Editing a minibinder against a cold-shock protein

The target was a cold-shock protein from a Betaproteobacteria bacterium, one of a family of small proteins that bind single-stranded nucleic acids.

Target sequence: MPTGIVRSFNVKHGYGFIRPDDGSKDLFVHSGTVKRAGLKPLCENQRLSYDVRSELDGRRSAVDLKAV

The site lay across the target's strands and adjoining loops. It included an aromatic patch of Y15, F17 and F28, the polar residues N10 and H13, a loop carrying K25 and D26, and a charge-rich stretch from D57 to R60.

The starting design was an 86-residue minibinder: SEKEMKKKIEKLAKKVVKLVAKGKEDKAKKEIRKFVKKYAKTKKEKLRLKGRILMSAISVMFREGYSDRIVELAPKVDAVIFPDNN

In silico complex, binder last:
Amino acid sequence: MPTGIVRSFNVKHGYGFIRPDDGSKDLFVHSGTVKRAGLKPLCENQRLSYDVRSELDGRRSAVDLKAV
Amino acid sequence: SEKEMKKKIEKLAKKVVKLVAKGKEDKAKKEIRKFVKKYAKTKKEKLRLKGRILMSAISVMFREGYSDRIVELAPKVDAVIFPDNN
């Protein structure tokens, strides 16, 4: 079960980054994914669980977010 | 075509990320302004195109070895694309 901490979240433009607890590279997160999870806009240092999805455009994304 | 525009956006995004990573934000702003003025007419079209440039730039940062600086660089790239945002 991947977990990590929000490094940043830009509410206006709808993107952010999560640092995985396992020390792997930061993940991209889109505001649409946050909304689909039923979560409020993310805050710096917020802890989440998620799945990792590799996007065709090179991003690694956090999806299916859950508060922990 | 849309496929050709996507390639133009990616080319611009690569240039912008490189410039911002080198601290040349003013030059990056000029490149973006020229591109947006050339390919978008209405305010809504300009905002949509700027959003596409931003997403392409984030993808560039993941692909082109900037991932260890992405938290530092993403806000700077955002600011050169949307310089009038507060």

It met the target mainly through helices 3 and 4. Each step edited the template, meaning the best design up to that point. All structures and changes in binding described here were computed, and none was measured at the bench.

Step 1 made the edit E10D, and predicted binding stayed about the same. This binder position sits in helix 1, where neither glutamate nor the shorter aspartate held any lasting contact with the target. The starting design remained the template.

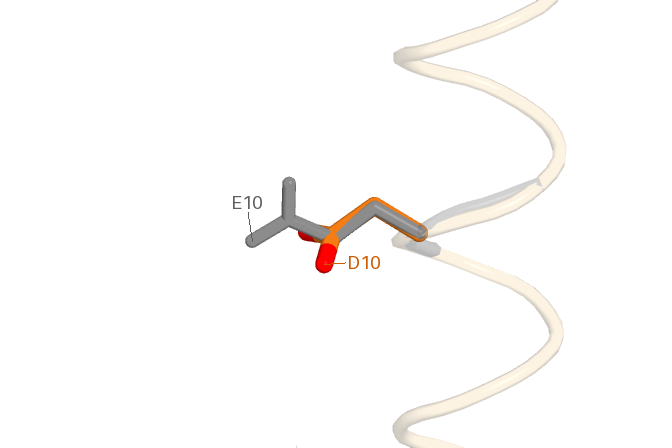
Binder edit E10D, with the old side chain in gray and the new one in orange; target residues are blue in close-ups, but none is near enough to appear here. The close-ups each come from a single predicted structure, whose polar contacts are dashed; the text goes by what most predictions agree on, which may be fewer bonds.

Step 2, F62D, was predicted to weaken binding greatly. The binder's F62, in helix 3, had rested against target F17, F28 and R59, whereas aspartate only grazed target K25, G58, R59 and R60. Binder S67 gained contact with target K25, while binder S59 lost its packing against target D57. Trading a large ring for a small charged group probably left the aromatic patch poorly covered, and the edit was dropped.

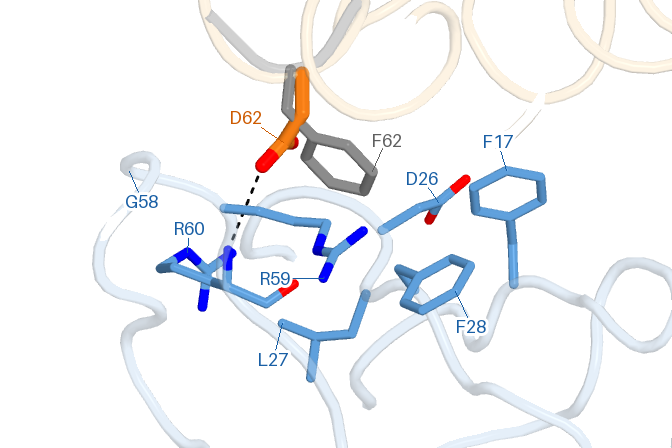
Binder edit F62D among target residues including F17, F28, G58 and R59.

With R63I in step 3, the design was predicted to bind worse. The binder's R63, also in helix 3, had hydrogen-bonded to the backbone of target D57 and lain against D57 and G58. Isoleucine kept only the G58 contact. Its side chain is shorter and cannot donate a hydrogen bond, which likely explains the loss. The template kept arginine.

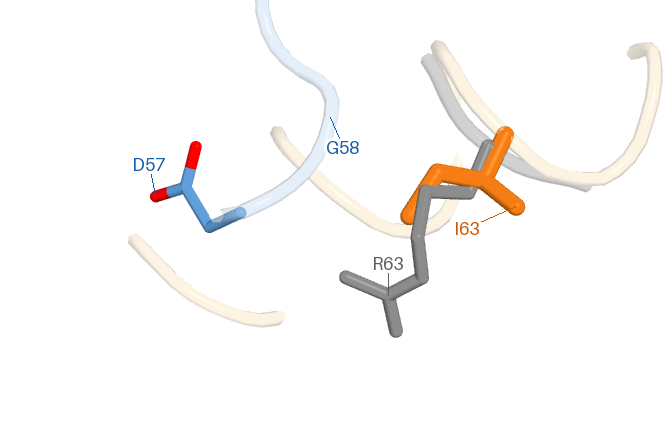
Binder edit R63I beside target D57 and G58.

Step 4 introduced A74D, which was predicted to bind far worse. In the template, A74 of helix 4 sat against the ring of target F17. The variant could not be placed reliably on the target, so its contacts could not be read. A charge pressed against a nonpolar ring would plausibly be costly, and alanine stayed.

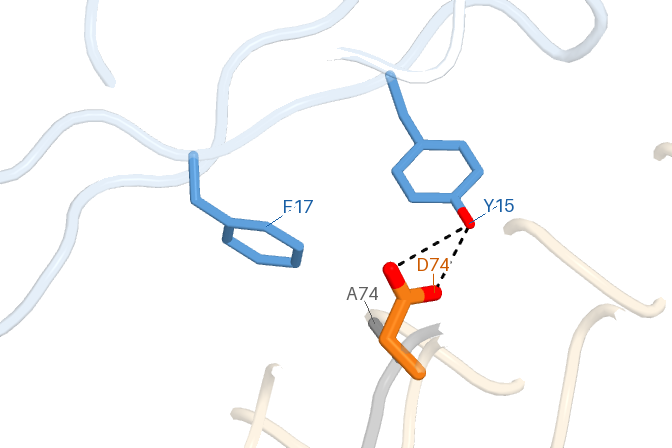
Binder edit A74D with target Y15 and F17.

In step 5, R63V was predicted to weaken binding. Valine touched target G58 but gave up both the packing against D57 and the hydrogen bond to its backbone, just as isoleucine had. The matching results suggested that arginine's reach and polar tip mattered more here than a hydrophobic surface. The edit was set aside.

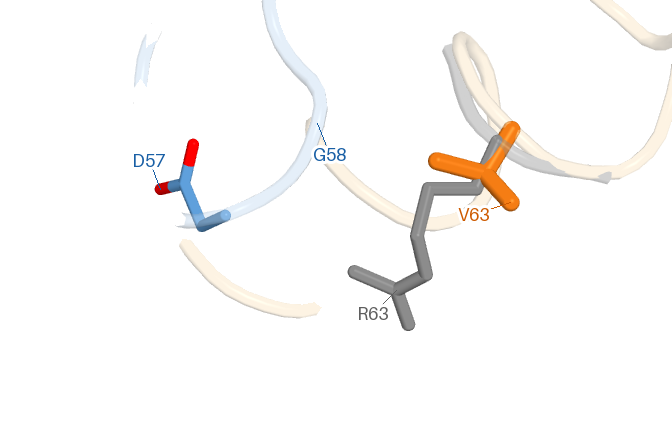
Binder edit R63V next to target D57 and G58.

Step 6 tried F62I, and predicted binding was much weaker. No trustworthy arrangement of the complex emerged to compare with phenylalanine's contacts at target F17, F28 and R59. Since isoleucine is also hydrophobic, that property alone seemed insufficient, perhaps because a short branched chain cannot stand in for a flat ring. The template was unchanged.

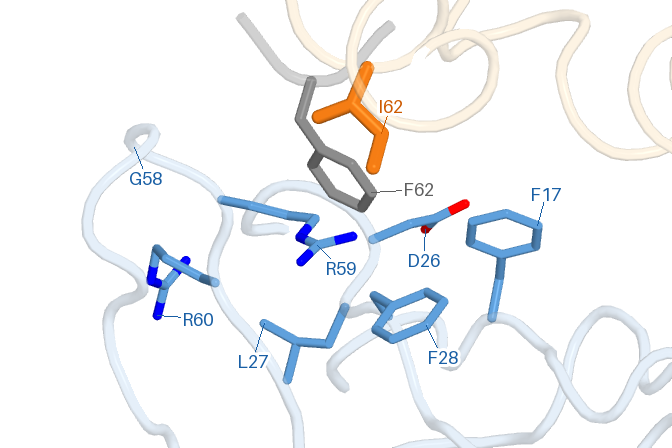
Binder edit F62I with nearby target residues, including F17, F28 and R59.

A74L, in step 7, was predicted to weaken binding sharply. Leucine reached target Y15 as well as F17, and binder D68 gained a salt bridge to target K25. However, binder I58 came away from target Y15 and F17, and binder F62 from F17. The larger side chain appeared to prop its neighbours off the aromatic patch. Together with A74D, this pointed to limited room at position 74, and alanine was retained.

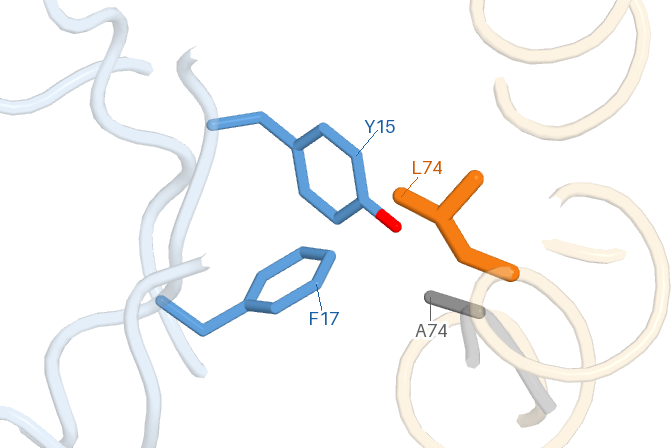
Binder edit A74L beside target Y15 and F17.

The step 8 variant, D78F, was predicted to bind far worse. The binder's D78, in helix 4, had formed hydrogen bonds with target N10, H13 and Y15 while nestling against H13 and Y15. The variant's placement was too uncertain to interpret, but phenylalanine's side chain cannot form those bonds, and its bulk may have added to the problem. It was not carried forward.

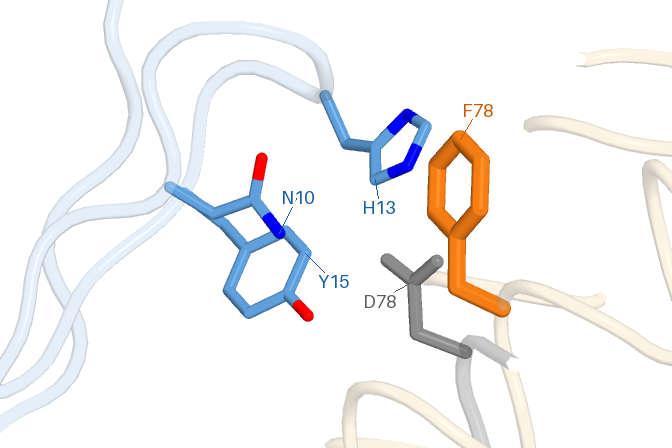
Binder edit D78F with target N10, H13 and Y15.

Step 9 made F62L, for which the prediction was much weaker binding. Leucine still touched target F17, F28 and R59, and the only contact lost was the packing of binder S59 against target D57. The contacts hardly explain so large a drop. With aspartate and isoleucine also faring badly, the likeliest reading was that this position needs the breadth of an aromatic ring. F62 stayed.

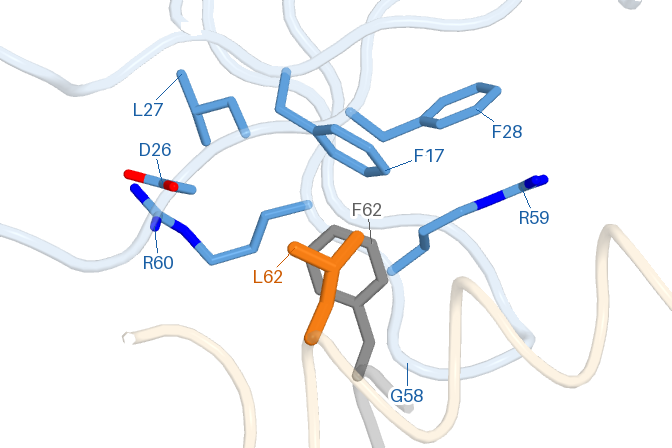
Binder edit F62L and surrounding target residues, including F17, F28 and R59.

In step 10, the D78Q design was predicted to bind worse. Glutamine preserved the hydrogen bonds to target N10 and Y15 and still leaned on H13, but lost the hydrogen bond to H13 and the packing against Y15. Keeping part of the network may be why it cost less than phenylalanine. The compact, negatively charged aspartate seemed the better fit and remained in the template.

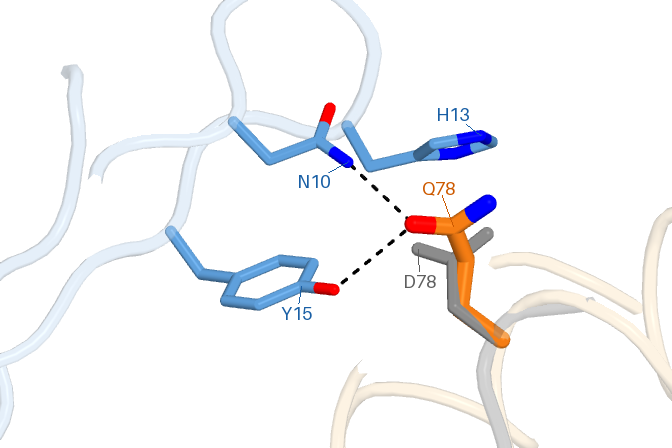
Binder edit D78Q near target N10, H13 and Y15.

Step 11, N85L, was predicted to weaken binding. The binder's N85, in the loop at its C-terminal end, had hydrogen-bonded to target K12, and leucine found no stable contact. The cost could have come from losing that bond or from putting a hydrophobic side chain in a polar setting; this step could not separate the two. The edit was discarded.

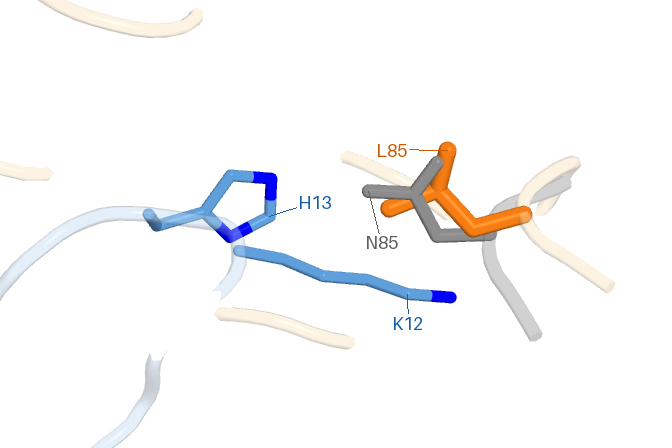
Binder edit N85L with target K12 and H13.

S59M followed in step 12 and was predicted to bind far worse. The binder's S59, in helix 3, had both touched target D57 and hydrogen-bonded to it. Methionine kept the touch without the bond, and binder R63 lost its packing against target G58. A small hydroxyl probably suits this close approach to an aspartate, where a long nonpolar chain may crowd the target's loop. Serine was kept.

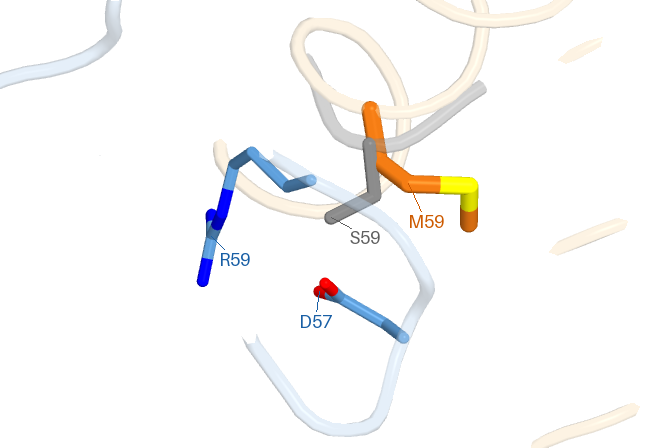
Binder edit S59M beside target D57 and R59.

Step 13 introduced S67E, which was predicted to strengthen binding. Serine, in the binder loop between helices 3 and 4, had only brushed target K25. Glutamate lay against K25 and formed salt bridges with both K25 and R60 of the target. Its extra length and negative charge apparently let it engage basic residues that serine had left largely unused. The S67E design became the template.

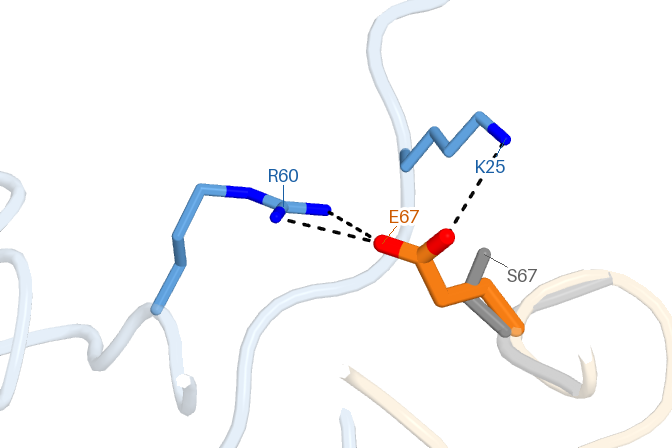
Binder edit S67E with target K25 and R60.

In step 14, N85T left predicted binding essentially unchanged. In the new template, binder N85 hydrogen-bonded to target K12 and H13 and rested against K12, while threonine made no persistent contact. Those bonds therefore looked dispensable. The earlier cost of leucine may have owed more to its hydrophobic character, though the two edits were made on different templates. N85T was not adopted.

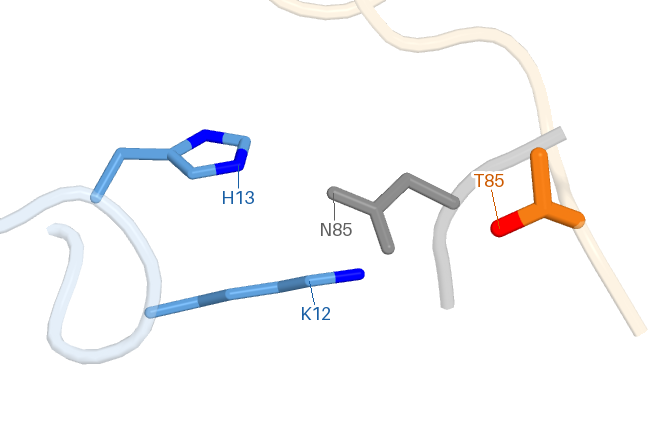
Binder edit N85T near target K12 and H13.

Step 15, E67A, was predicted to weaken binding greatly. Alanine had no lasting contact with the target, so the salt bridges to target K25 and R60 disappeared along with the packing against K25. This supported the idea that the gain at step 13 came from what glutamate added, and not simply from removing serine. E67 stayed in the template.

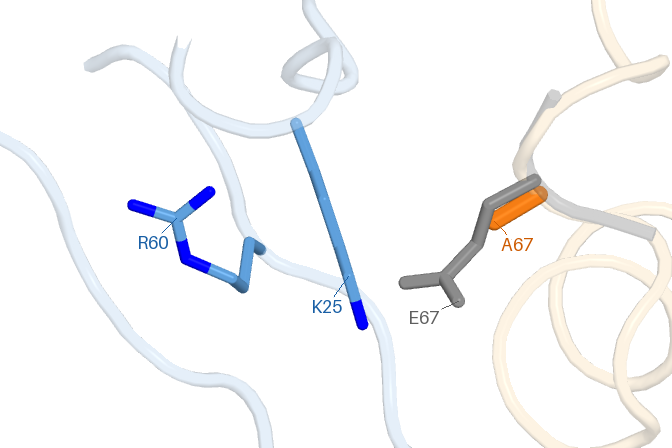
Binder edit E67A beside target K25 and R60.

With F62Y in step 16, the design was predicted to bind about as well as the template. Tyrosine held on to target F17, F28 and R59, though not G58, and added hydrogen bonds to the backbone of target D26 and F28. Binder I58 gained contact with target R59, but binder E67 lost its salt bridges to K25 and R60. The gains and losses may have cancelled. Tolerance of tyrosine fitted the apparent need for a ring here, and the template kept phenylalanine.

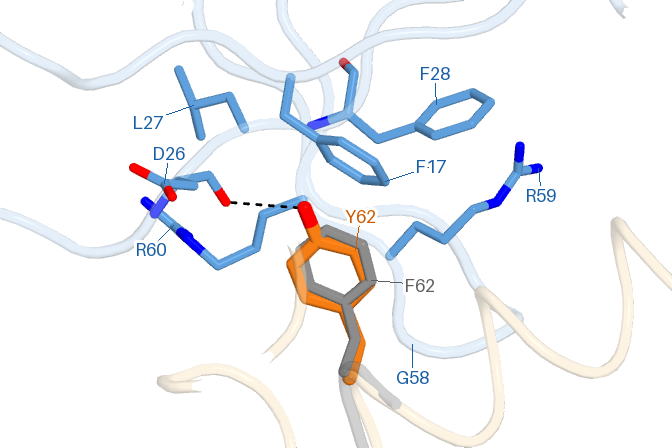
Binder edit F62Y among target residues including F17, D26, F28 and R59.

Step 17 made P75A, and the design was predicted to bind better. The binder's P75, in helix 4, had only skimmed target Y15, and alanine made no consistent contact, so the contacts do not explain the gain. Proline lacks the backbone NH used for helical hydrogen bonding, and alanine may have steadied the helix that presents A74 and D78. The edit joined the template.

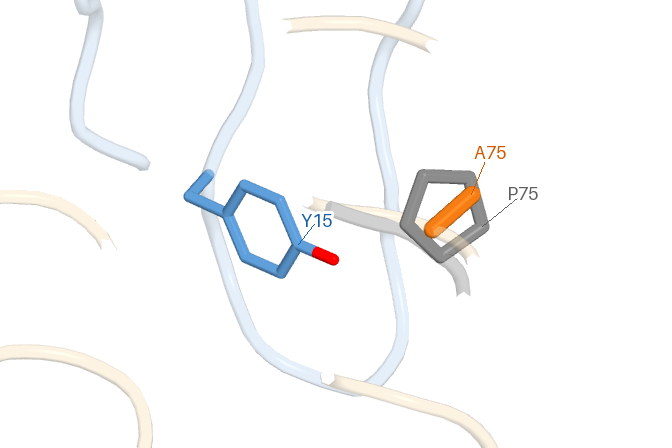
Binder edit P75A with target Y15.

The best design overall was S67E+P75A. It was predicted to bind far better than the starting design, and its interface was modelled with confidence.

Final sequence: SEKEMKKKIEKLAKKVVKLVAKGKEDKAKKEIRKFVKKYAKTKKEKLRLKGRILMSAISVMFREGYEDRIVELAAKVDAVIFPDNN

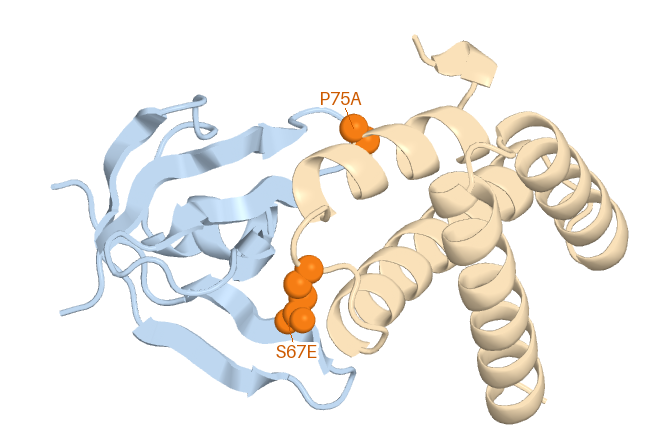
The whole final complex, with the target in pale blue, the binder in pale orange and the side chains changed by S67E+P75A as orange spheres.

For this target, the predictions favor a binder that covers the aromatic patch closely and matches the polar groups around it. In the final model, binder L54, M55, I58, F62, I70, V71 and A74 covered target Y15, F17 and F28, with binder F82 against target H13. Of these, only positions 62 and 74 were varied. Position 62 favors an aromatic ring, either phenylalanine or tyrosine, and position 74 favors the small alanine.

Around that core, the predictions favor aspartate at binder position 78 for target N10, H13 and Y15, serine at 59 and arginine at 63 for target D57, and glutamate at 67 for target K25 and R60. Alanine is preferred to proline at binder position 75, while position 85 accepts asparagine or threonine. The changes to avoid, by these predictions, are removing the ring at 62, adding bulk or charge at 74, exchanging the aspartate at 78 even for glutamine, and placing nonpolar side chains at 59, 63, 67, 78 or 85.